# Nanobody variants against a beta-lactamase hydrolase-like protein

The target is a beta-lactamase hydrolase-like protein from Alphaproteobacteria.

Target sequence: MQDIKHITPDFAVSPQIAPVQLAELKAAGFTTVICNRPDHEDAGQPSFAEIKAAAQASGLEALHIPVTPGQTTKYDVVAFDTAVTTAQGKVLAYCRTGARAQSLFAAIRG

Starting nanobody, numbered sequentially: QVQLVESGGGLVQAEGSLRLSCLVSGDISSALVIGWYRQAPGKQREFVARIAWDGDISYADSVRGRFTISKDNSKKTLYLQMGSLQPEDTAVYYCRLLSERTYWGQGTQVTVSS

Predicted structure:
């Protein structure tokens, strides 16, 4: 399992997660998972549909805000800001390594 | 650079109303999101209301139906009309603007007495 990096009490980032991890994330107090990764970025990558299904089964909300590295748009930033701002609890955002997710959070928090 | 100056806070009785203003200096046309947050003593800063660049408006559930956010681009001013105020609305209210980065105002105190 890749490391989860807690940025604030309510926001964390990580590398790619697996569907089986969603129950553990729920038990750890997360309410929302954000995927910043386009589908089919790597062979063997779980699709967002798979993560969403596992999240729903565990009582988590799952959102897809895919960002291609180096191609972040203002729409991506606003969507990410909205998701984090309106989340009802702790958010985990992930991509391949966590770097895209962390950069998006830095942009919205100042 | 952008600077934000809040005004309009004060002491008000429960069920009362206040209108907060946030004057924006600098380039408001690059704003992606502008809005209001608040922080009560001992609590984390929480979302109140926002307007996105495309005009989309969101409110926290706790204020929906009681507060109204609006802006006047020609006056470079963001407003928060607060109605049906309750003691739990007591907090420092902050203006926030998101563009290339996030900018915060200094805050204005709102105190609602019972």
């Amino acid at each position: 399992m890749q490391d989860i990096k807690h940025i604030t009490p309510d926001f964390a980032v990580s590398p790619q997660i697996a569907p089986v991890q969603l129950a553990e994330l729920k038990a750890a107090g997360f309410t929302t998972v954000i995927c910043n990764r386009p589908d089919h970025e790597d062979a063997g990558q779980p699709s967002f549909a798979e993560i969403k299904a596992a999240a729903q089964a565990s009582g988590l909300e799952a959102l897809h805000i895919p960002v291609t590295p180096g191609q972040t748009t203002k729409y991506d930033v606003v969507a990410f800001d909205t998701a984090v701002t309106t989340a009802q609890g702790k958010v985990l955002a992930y991509c391949r390594t966590g770097a895209r997710a962390q950069s998006l959070f830095a942009a919205i928090r100042g | 650079q952008v600077q934000l100056v809040e005004s309009g806070g004060g002491l008000v009785q429960a069920e009362g109303s206040l209108r907060l203003s946030c004057l924006v200096s600098g380039d408001i046309s690059s704003a992606l999101v502008i809005g209001w947050y608040r922080q009560a003593p001992g609590k984390q800063r929480e979302f109140v209301a926002r307007i996105a660049w495309d005009g989309d408006i969101s409110y926290a559930d706790s204020v929906r139906g009681r507060f109204t956010i609006s802006k006047d681009n020609s006056k470079k001013t963001l407003y928060l009309q607060m109605g049906s105020l309750q003691p739990e609305d007591t907090a420092v209210y902050y203006c926030r603007l998101l563009s290339e980065r996030t900018y915060w105002g200094q805050g204005t105190q709102v105190t609602v007495s019972s």

None of these binders has been made or assayed; all structures and binding effects are computed.

## CDR2 and CDR3 around target Asp81

The first variant is p.Ala52Ile + p.Arg96Gln + p.Leu98Glu + p.Thr102Asn, made on the starting design as the template. Binder Ala52 grazes target Val78, and Arg96 forms a salt bridge with target Asp81. Leu98 rests against target Asp81 and Ile108, and Thr102 against Gly110; both Arg96 and Thr102 hydrogen-bond to the Ile108 backbone. Once these edits are introduced, the predicted interaction weakens sharply, and no reliable pose emerges. Removing a positive charge and adding a negative one near Asp81 may be responsible.

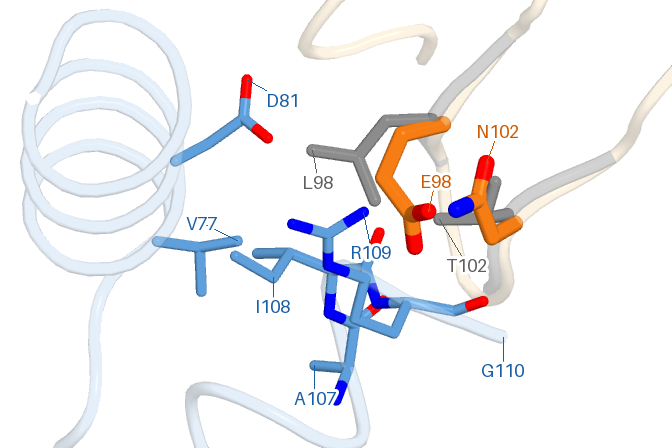
Edits p.Leu98Glu + p.Thr102Asn on the template pose near target Asp81 and Ile108, with old side chains gray, new ones orange and target residues blue. These views use one predicted model apiece and draw its polar contacts as dashes; the description keeps to bonds found in a majority of the models.

The variant p.Arg50Leu + p.Arg96Met + p.Leu98Tyr + p.Thr102Ser changes the same CDR3 positions, along with Arg50, which touches and hydrogen-bonds to target Thr82. What these edits do to predicted binding is weaken it greatly. The binder cannot be placed with confidence, plausibly because neither leucine nor methionine can supply an arginine's polar bonds.

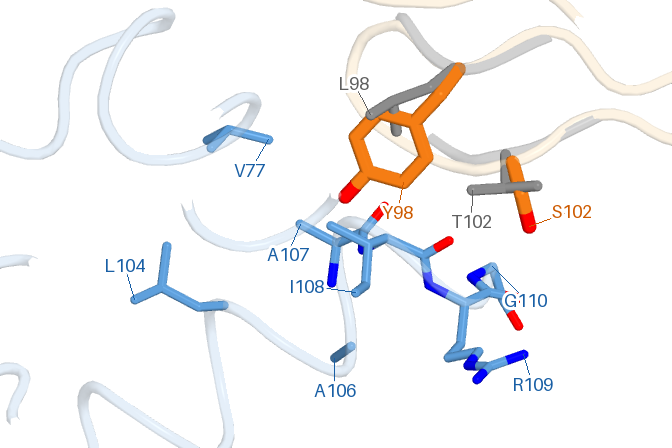
Edits p.Leu98Tyr + p.Thr102Ser on the template pose near target Val77, Ala107 and Ile108.

In p.Val33Ile + p.Arg50Phe + p.Leu98Lys + p.Arg101Ser, Arg50 and Leu98 are replaced together with Val33, which lies against target Val78, and Arg101, which brushes target Ala107. With these edits introduced, predicted affinity falls steeply, and the pose is uncertain. Phenylalanine cannot hydrogen-bond to Thr82, and lysine may suit the nonpolar Ile108 poorly, but the effects cannot be separated.

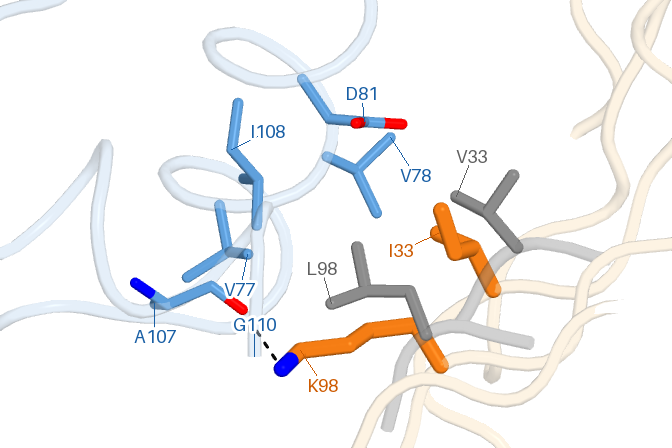
Edits p.Leu98Lys + p.Val33Ile near target Val78, Asp81 and Ile108.

## The target helix from Lys74 to Thr85

The edit p.Leu32Tyr replaces a CDR1 leucine that contacts target Lys74 and Val78. If it is engineered into this binder, the target is expected to find it an essentially unchanged partner. Tyr32 keeps both contacts and reaches target Val77, which binder Leu98 now also touches, while Arg50 gains a salt bridge to target Asp81. The ring seems to fit, but the added contacts bring no evident benefit, and the template stays.

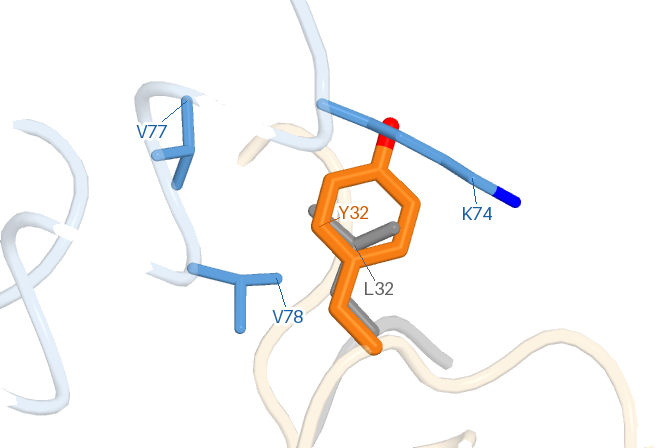
Edit p.Leu32Tyr beside target Lys74, Val77 and Val78.

The single edit p.Arg96Thr replaces the arginine that links target Asp81 to the Ile108 backbone. Against the template, it likely loses on binding by a wide margin, with no dependable pose. Threonine is short and neutral, so it presumably cannot span the two sites. This variant shows the importance of Arg96 in isolation.

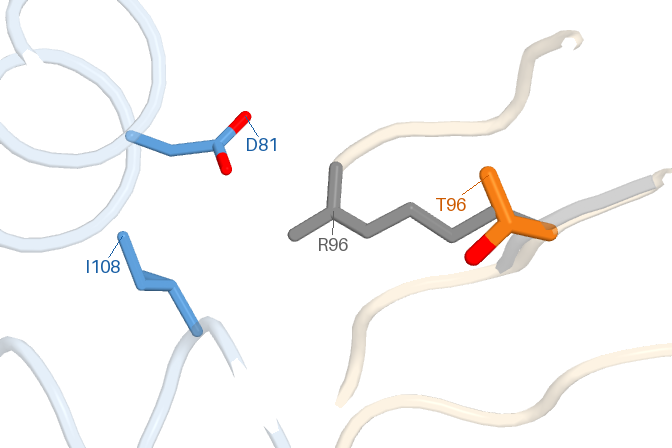
Edit p.Arg96Thr on the template pose, with target Asp81 and Ile108.

The pair p.Arg50Met + p.Arg96Lys alters the binder's links to target Thr82, Asp81 and Ile108. Once it is introduced, the modelled interaction weakens severely, and the pose is unresolved. Lysine keeps the charge but may not bridge two partners as arginine's broad guanidinium group does; losing the polar side chain at 50 could equally be the cause.

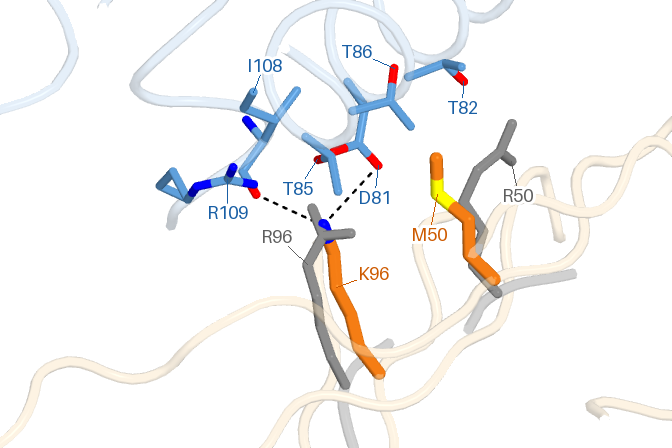
Edits p.Arg96Lys + p.Arg50Met near target Asp81, Thr82 and Ile108.

The variant p.Leu32Ala + p.Arg96Lys + p.Leu98Phe + p.Thr102Ser shortens the leucine facing target Lys74 and Val78 and changes the CDR3 residues around target Ile108. What it does to computed binding is weaken it drastically. No trustworthy pose results. Lys96 is again suspect, though a smaller residue at 32 and a bulkier one at 98 may contribute.

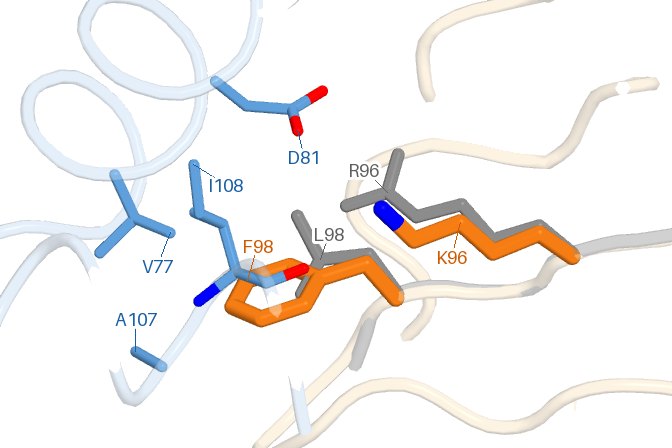
Edits p.Leu98Phe + p.Arg96Lys on the template pose near target Val77, Asp81 and Ile108.

The variant p.Arg50Gly + p.Trp53Met + p.Leu98Ile + p.Arg101Ser replaces Trp53, whose ring lies against target Tyr75 and Val78, and the residues contacting Thr82, Asp81, Ile108 and Ala107. With these edits introduced, predicted affinity drops a long way, and no placement is convincing. Arg96 is intact, so the cost may come from removing the side chain at 50 or the ring at 53.

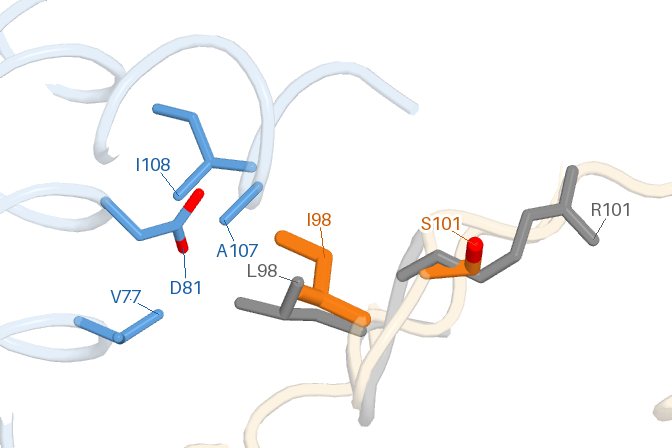
Edits p.Leu98Ile + p.Arg101Ser on the template pose near target Asp81, Ala107 and Ile108.

The pair p.Leu32Tyr + p.Ala52Ile enlarges the leucine on target Lys74 and Val78 and the alanine that scarcely reaches Val78. If it is engineered into this binder, the target is predicted to find it a tighter partner. Ile52 now packs against Val78, and Tyr32 against Lys74 and Val77. The Arg50–Asp81 salt bridge and Leu98–Val77 contact reappear, and binder Thr102 gains a backbone-to-backbone hydrogen bond with target Ala107. Since Tyr32 alone made no clear difference, the gain probably comes from Ile52 covering the nonpolar Val78, perhaps with the tyrosine's help. This variant becomes the template.

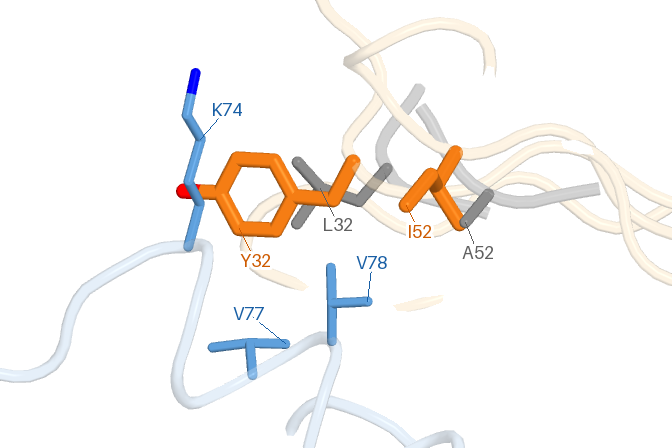
Edits p.Leu32Tyr + p.Ala52Ile beside target Lys74, Val77 and Val78.

## The target's C-terminal residues

The edit p.Thr102Ala replaces a threonine that hydrogen-bonds to the backbone of target Ala107 and Ile108 and touches Arg109 and Gly110. Against the template, it likely wins on binding. Ala102 keeps the backbone-to-backbone bond with Ala107 and packs against Ile108, while binder Tyr32 regains target Val78. The hydroxyl appears dispensable, and nonpolar contact with Ile108 may serve better. The edit is carried forward.

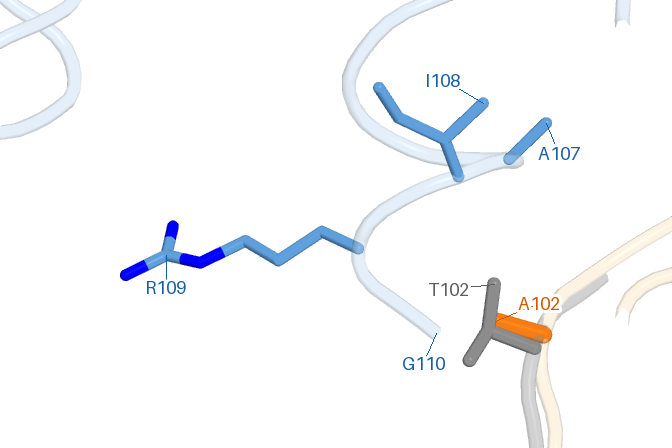
Edit p.Thr102Ala beside target Ala107, Ile108, Arg109 and Gly110.

The variant p.Arg50Lys + p.Trp53Tyr + p.Leu98Ile + p.Ala102Leu spans both ends of the site. Binder Arg50 currently bonds to target Asp81 and Thr82, Trp53 touches Lys74 and Tyr75, Leu98 touches Val77, Asp81 and Ile108, and Ala102 meets Ala107 and Ile108. Once these edits are introduced, the predicted interaction strengthens.

Lys50 keeps both polar links and adds a hydrogen bond to target Thr85. Tyr53 covers Tyr75 and Val78, Ile98 touches only Ile108, and Leu102 spreads across Ala107, Ile108 and Arg109, without the earlier backbone bond. Framework Tyr37 and Trp104 now pack against target Arg109, although Tyr37 loses its bond to Thr85 and Tyr32 leaves Val78. Fuller coverage of the target's C-terminus may explain the gain, but no single edit can be credited. All four enter the template.

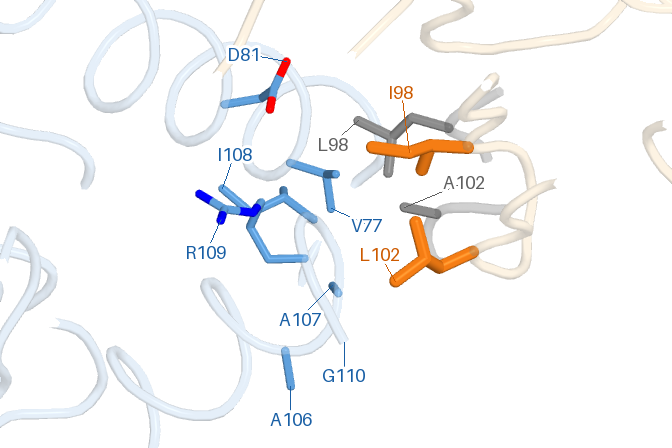
Edits p.Ala102Leu + p.Leu98Ile near target Ala107, Ile108 and Arg109.

## Position 50 and the periphery

The pair p.Ser30Asp + p.Lys50Arg changes a serine with no stable target contact and the lysine bonded to target Asp81, Thr82 and Thr85. What it does to predicted binding is leave it about as is. Asp30 makes no lasting contact, and Arg50 holds Asp81 and Thr82 but not Thr85. Either positive side chain seems adequate, and the template is retained.

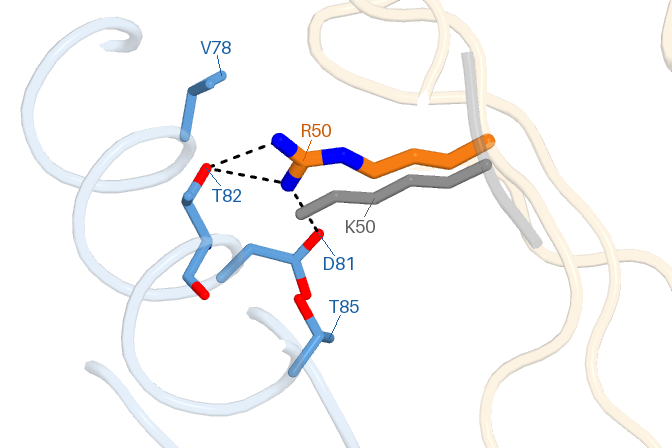
Edit p.Lys50Arg near target Asp81, Thr82 and Thr85.

The edit p.Ser30Asp alone changes only that noncontacting serine. With it introduced, computed affinity holds roughly steady. Asp30 stays clear of the target, and a hydrogen bond from framework Gln44 to target Asp10 disappears at no apparent cost. The edit is not kept.

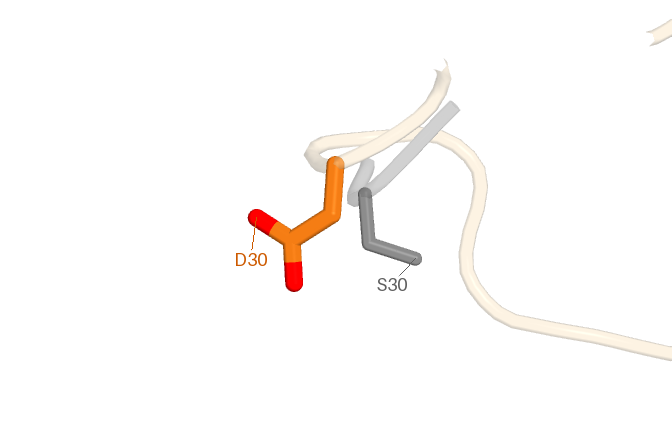
Edit p.Ser30Asp, with no target residue near enough to draw.

The pair p.Lys50Arg + p.Ser58Asn replaces the lysine on target Asp81, Thr82 and Thr85 and another serine lacking persistent contact. If it is engineered into this binder, the target is expected to find it much the same partner. Arg50 again bonds to Asp81 and Thr82, and Asn58 finds no steady partner. The Thr85 bond thus looks optional, and the template stands.

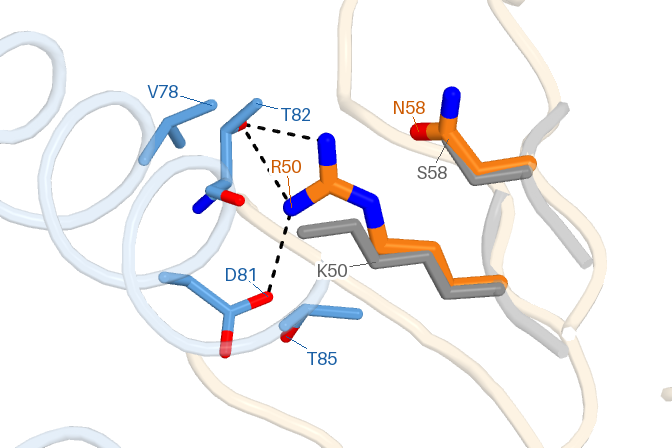
Edits p.Lys50Arg + p.Ser58Asn near target Asp81, Thr82 and Thr85.

## Side chains around target Val78 and Ile108

In p.Tyr32Leu + p.Val33Ile + p.Lys50Gln + p.Leu102Lys, the outgoing Tyr32 touches target Lys74, Val33 skims Val78 and Asp81, Lys50 bonds to Asp81, Thr82 and Thr85, and Leu102 covers Ala107 to Arg109. Against the template, this variant likely loses heavily on binding.

Leu32 touches Lys74 and Val78, and Ile33 touches Val78 and Asp81. Gln50 keeps only the Thr82 bond, while Lys102 contacts only Ile108, including a hydrogen bond to its backbone. In the framework, Tyr37 trades target Arg109 for Thr85, Phe47 reaches Thr86, and Gln44 leaves Pro9 and Asp10. The lost salt bridge and a positive charge placed near Arg109 are both plausible causes.

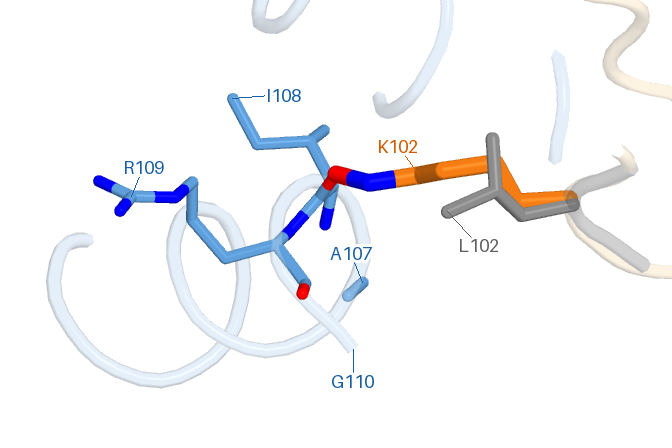
Edit p.Leu102Lys near target Ala107, Ile108 and Arg109, with the template laid onto the variant's pose.

The pair p.Ile98Ala + p.Leu102Val shortens the side chains lying on target Ile108 and, for Leu102, also Ala107 and Arg109. Once it is introduced, the predicted interaction weakens greatly, leaving no credible pose. Too little nonpolar surface may remain around Ile108. Alanine was acceptable at 102 beside Leu98, which casts more suspicion on Ala98.

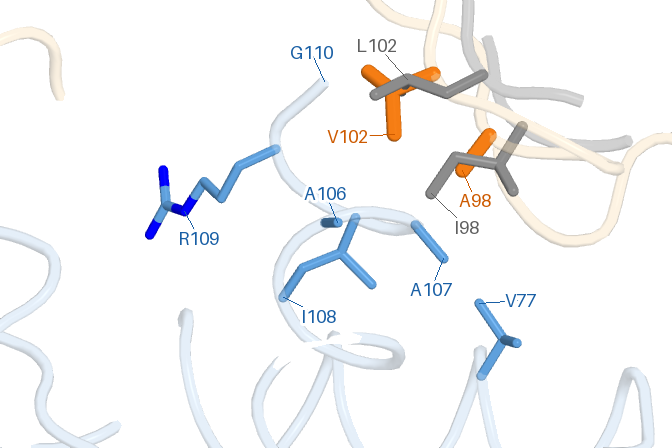
Edits p.Leu102Val + p.Ile98Ala near target Val77, Ala107, Ile108 and Arg109.

The pair p.Val33His + p.Ile52Met replaces a valine in slight contact with target Val78 and Asp81 and the isoleucine packed against Val78. What it does to modelled binding is weaken it severely. The pose is uncertain; a polar ring may crowd this spot, or flexible methionine may fit Val78 less well.

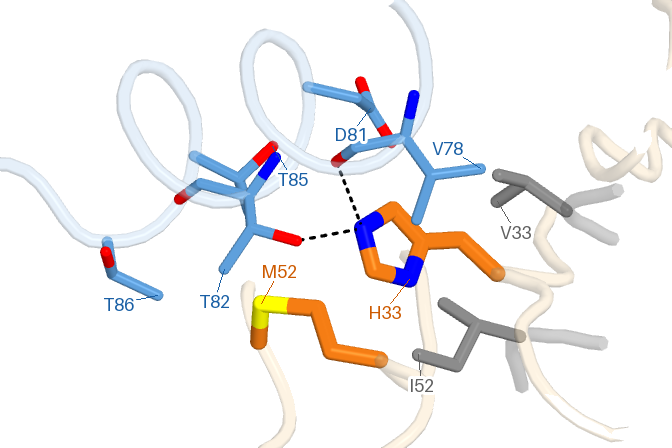
Edits p.Val33His + p.Ile52Met near target Val78, Asp81 and Thr82.

The edit p.Ile34Leu changes a residue with no sustained target contact. With it introduced, predicted affinity stays about level. Leu34 likewise makes no regular contact, which probably explains the tie, and the template is kept.

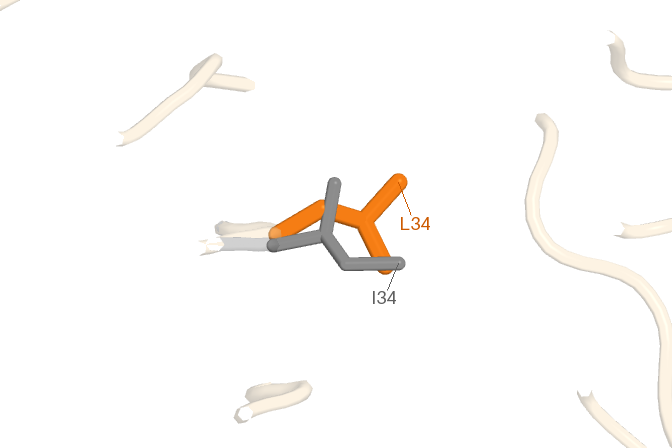
Edit p.Ile34Leu, with no target residue within drawing range.

## What the target wants from a binder

The best design carries p.Leu32Tyr + p.Arg50Lys + p.Ala52Ile + p.Trp53Tyr + p.Leu98Ile + p.Ala102Leu on the two successive backgrounds described above, so that Leu102 stands where the starting threonine was. It is predicted to bind far better than the start, with a confidently modelled interface.

Final sequence: QVQLVESGGGLVQAEGSLRLSCLVSGDISSAYVIGWYRQAPGKQREFVAKIIYDGDISYADSVRGRFTISKDNSKKTLYLQMGSLQPEDTAVYYCRLISERLYWGQGTQVTVSS

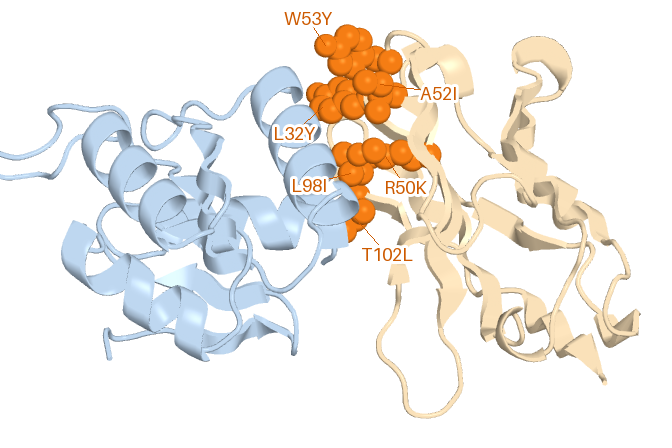
The final complex, with the target pale blue, the binder pale orange and side chains differing from the start as orange spheres.

The predictions favor two positive side chains at target Asp81: binder Arg96, which also bonds to the Ile108 backbone, and lysine or arginine at 50, which also bonds to Thr82.

On either side they favor nonpolar packing. Binder Ile52 covers target Val78, an aromatic ring at 53 lies on Tyr75, and Tyr32 meets Lys74. Isoleucine or leucine at 98 and leucine at 102 surround target Ile108. The framework completes the interface, with Tyr37, Arg45 and Trp104 at target Arg109, Phe47 at Thr85, and Gln44 at Pro9 and Asp10.

Above all, the predictions argue against replacing Arg96. Combined edits also caution against neutral residues at 50, charged residues at 98 or 102, shortening both of those side chains together, and pairing His33 with Met52. The substitutions tried at 30, 34 and 58 offer no predicted gain.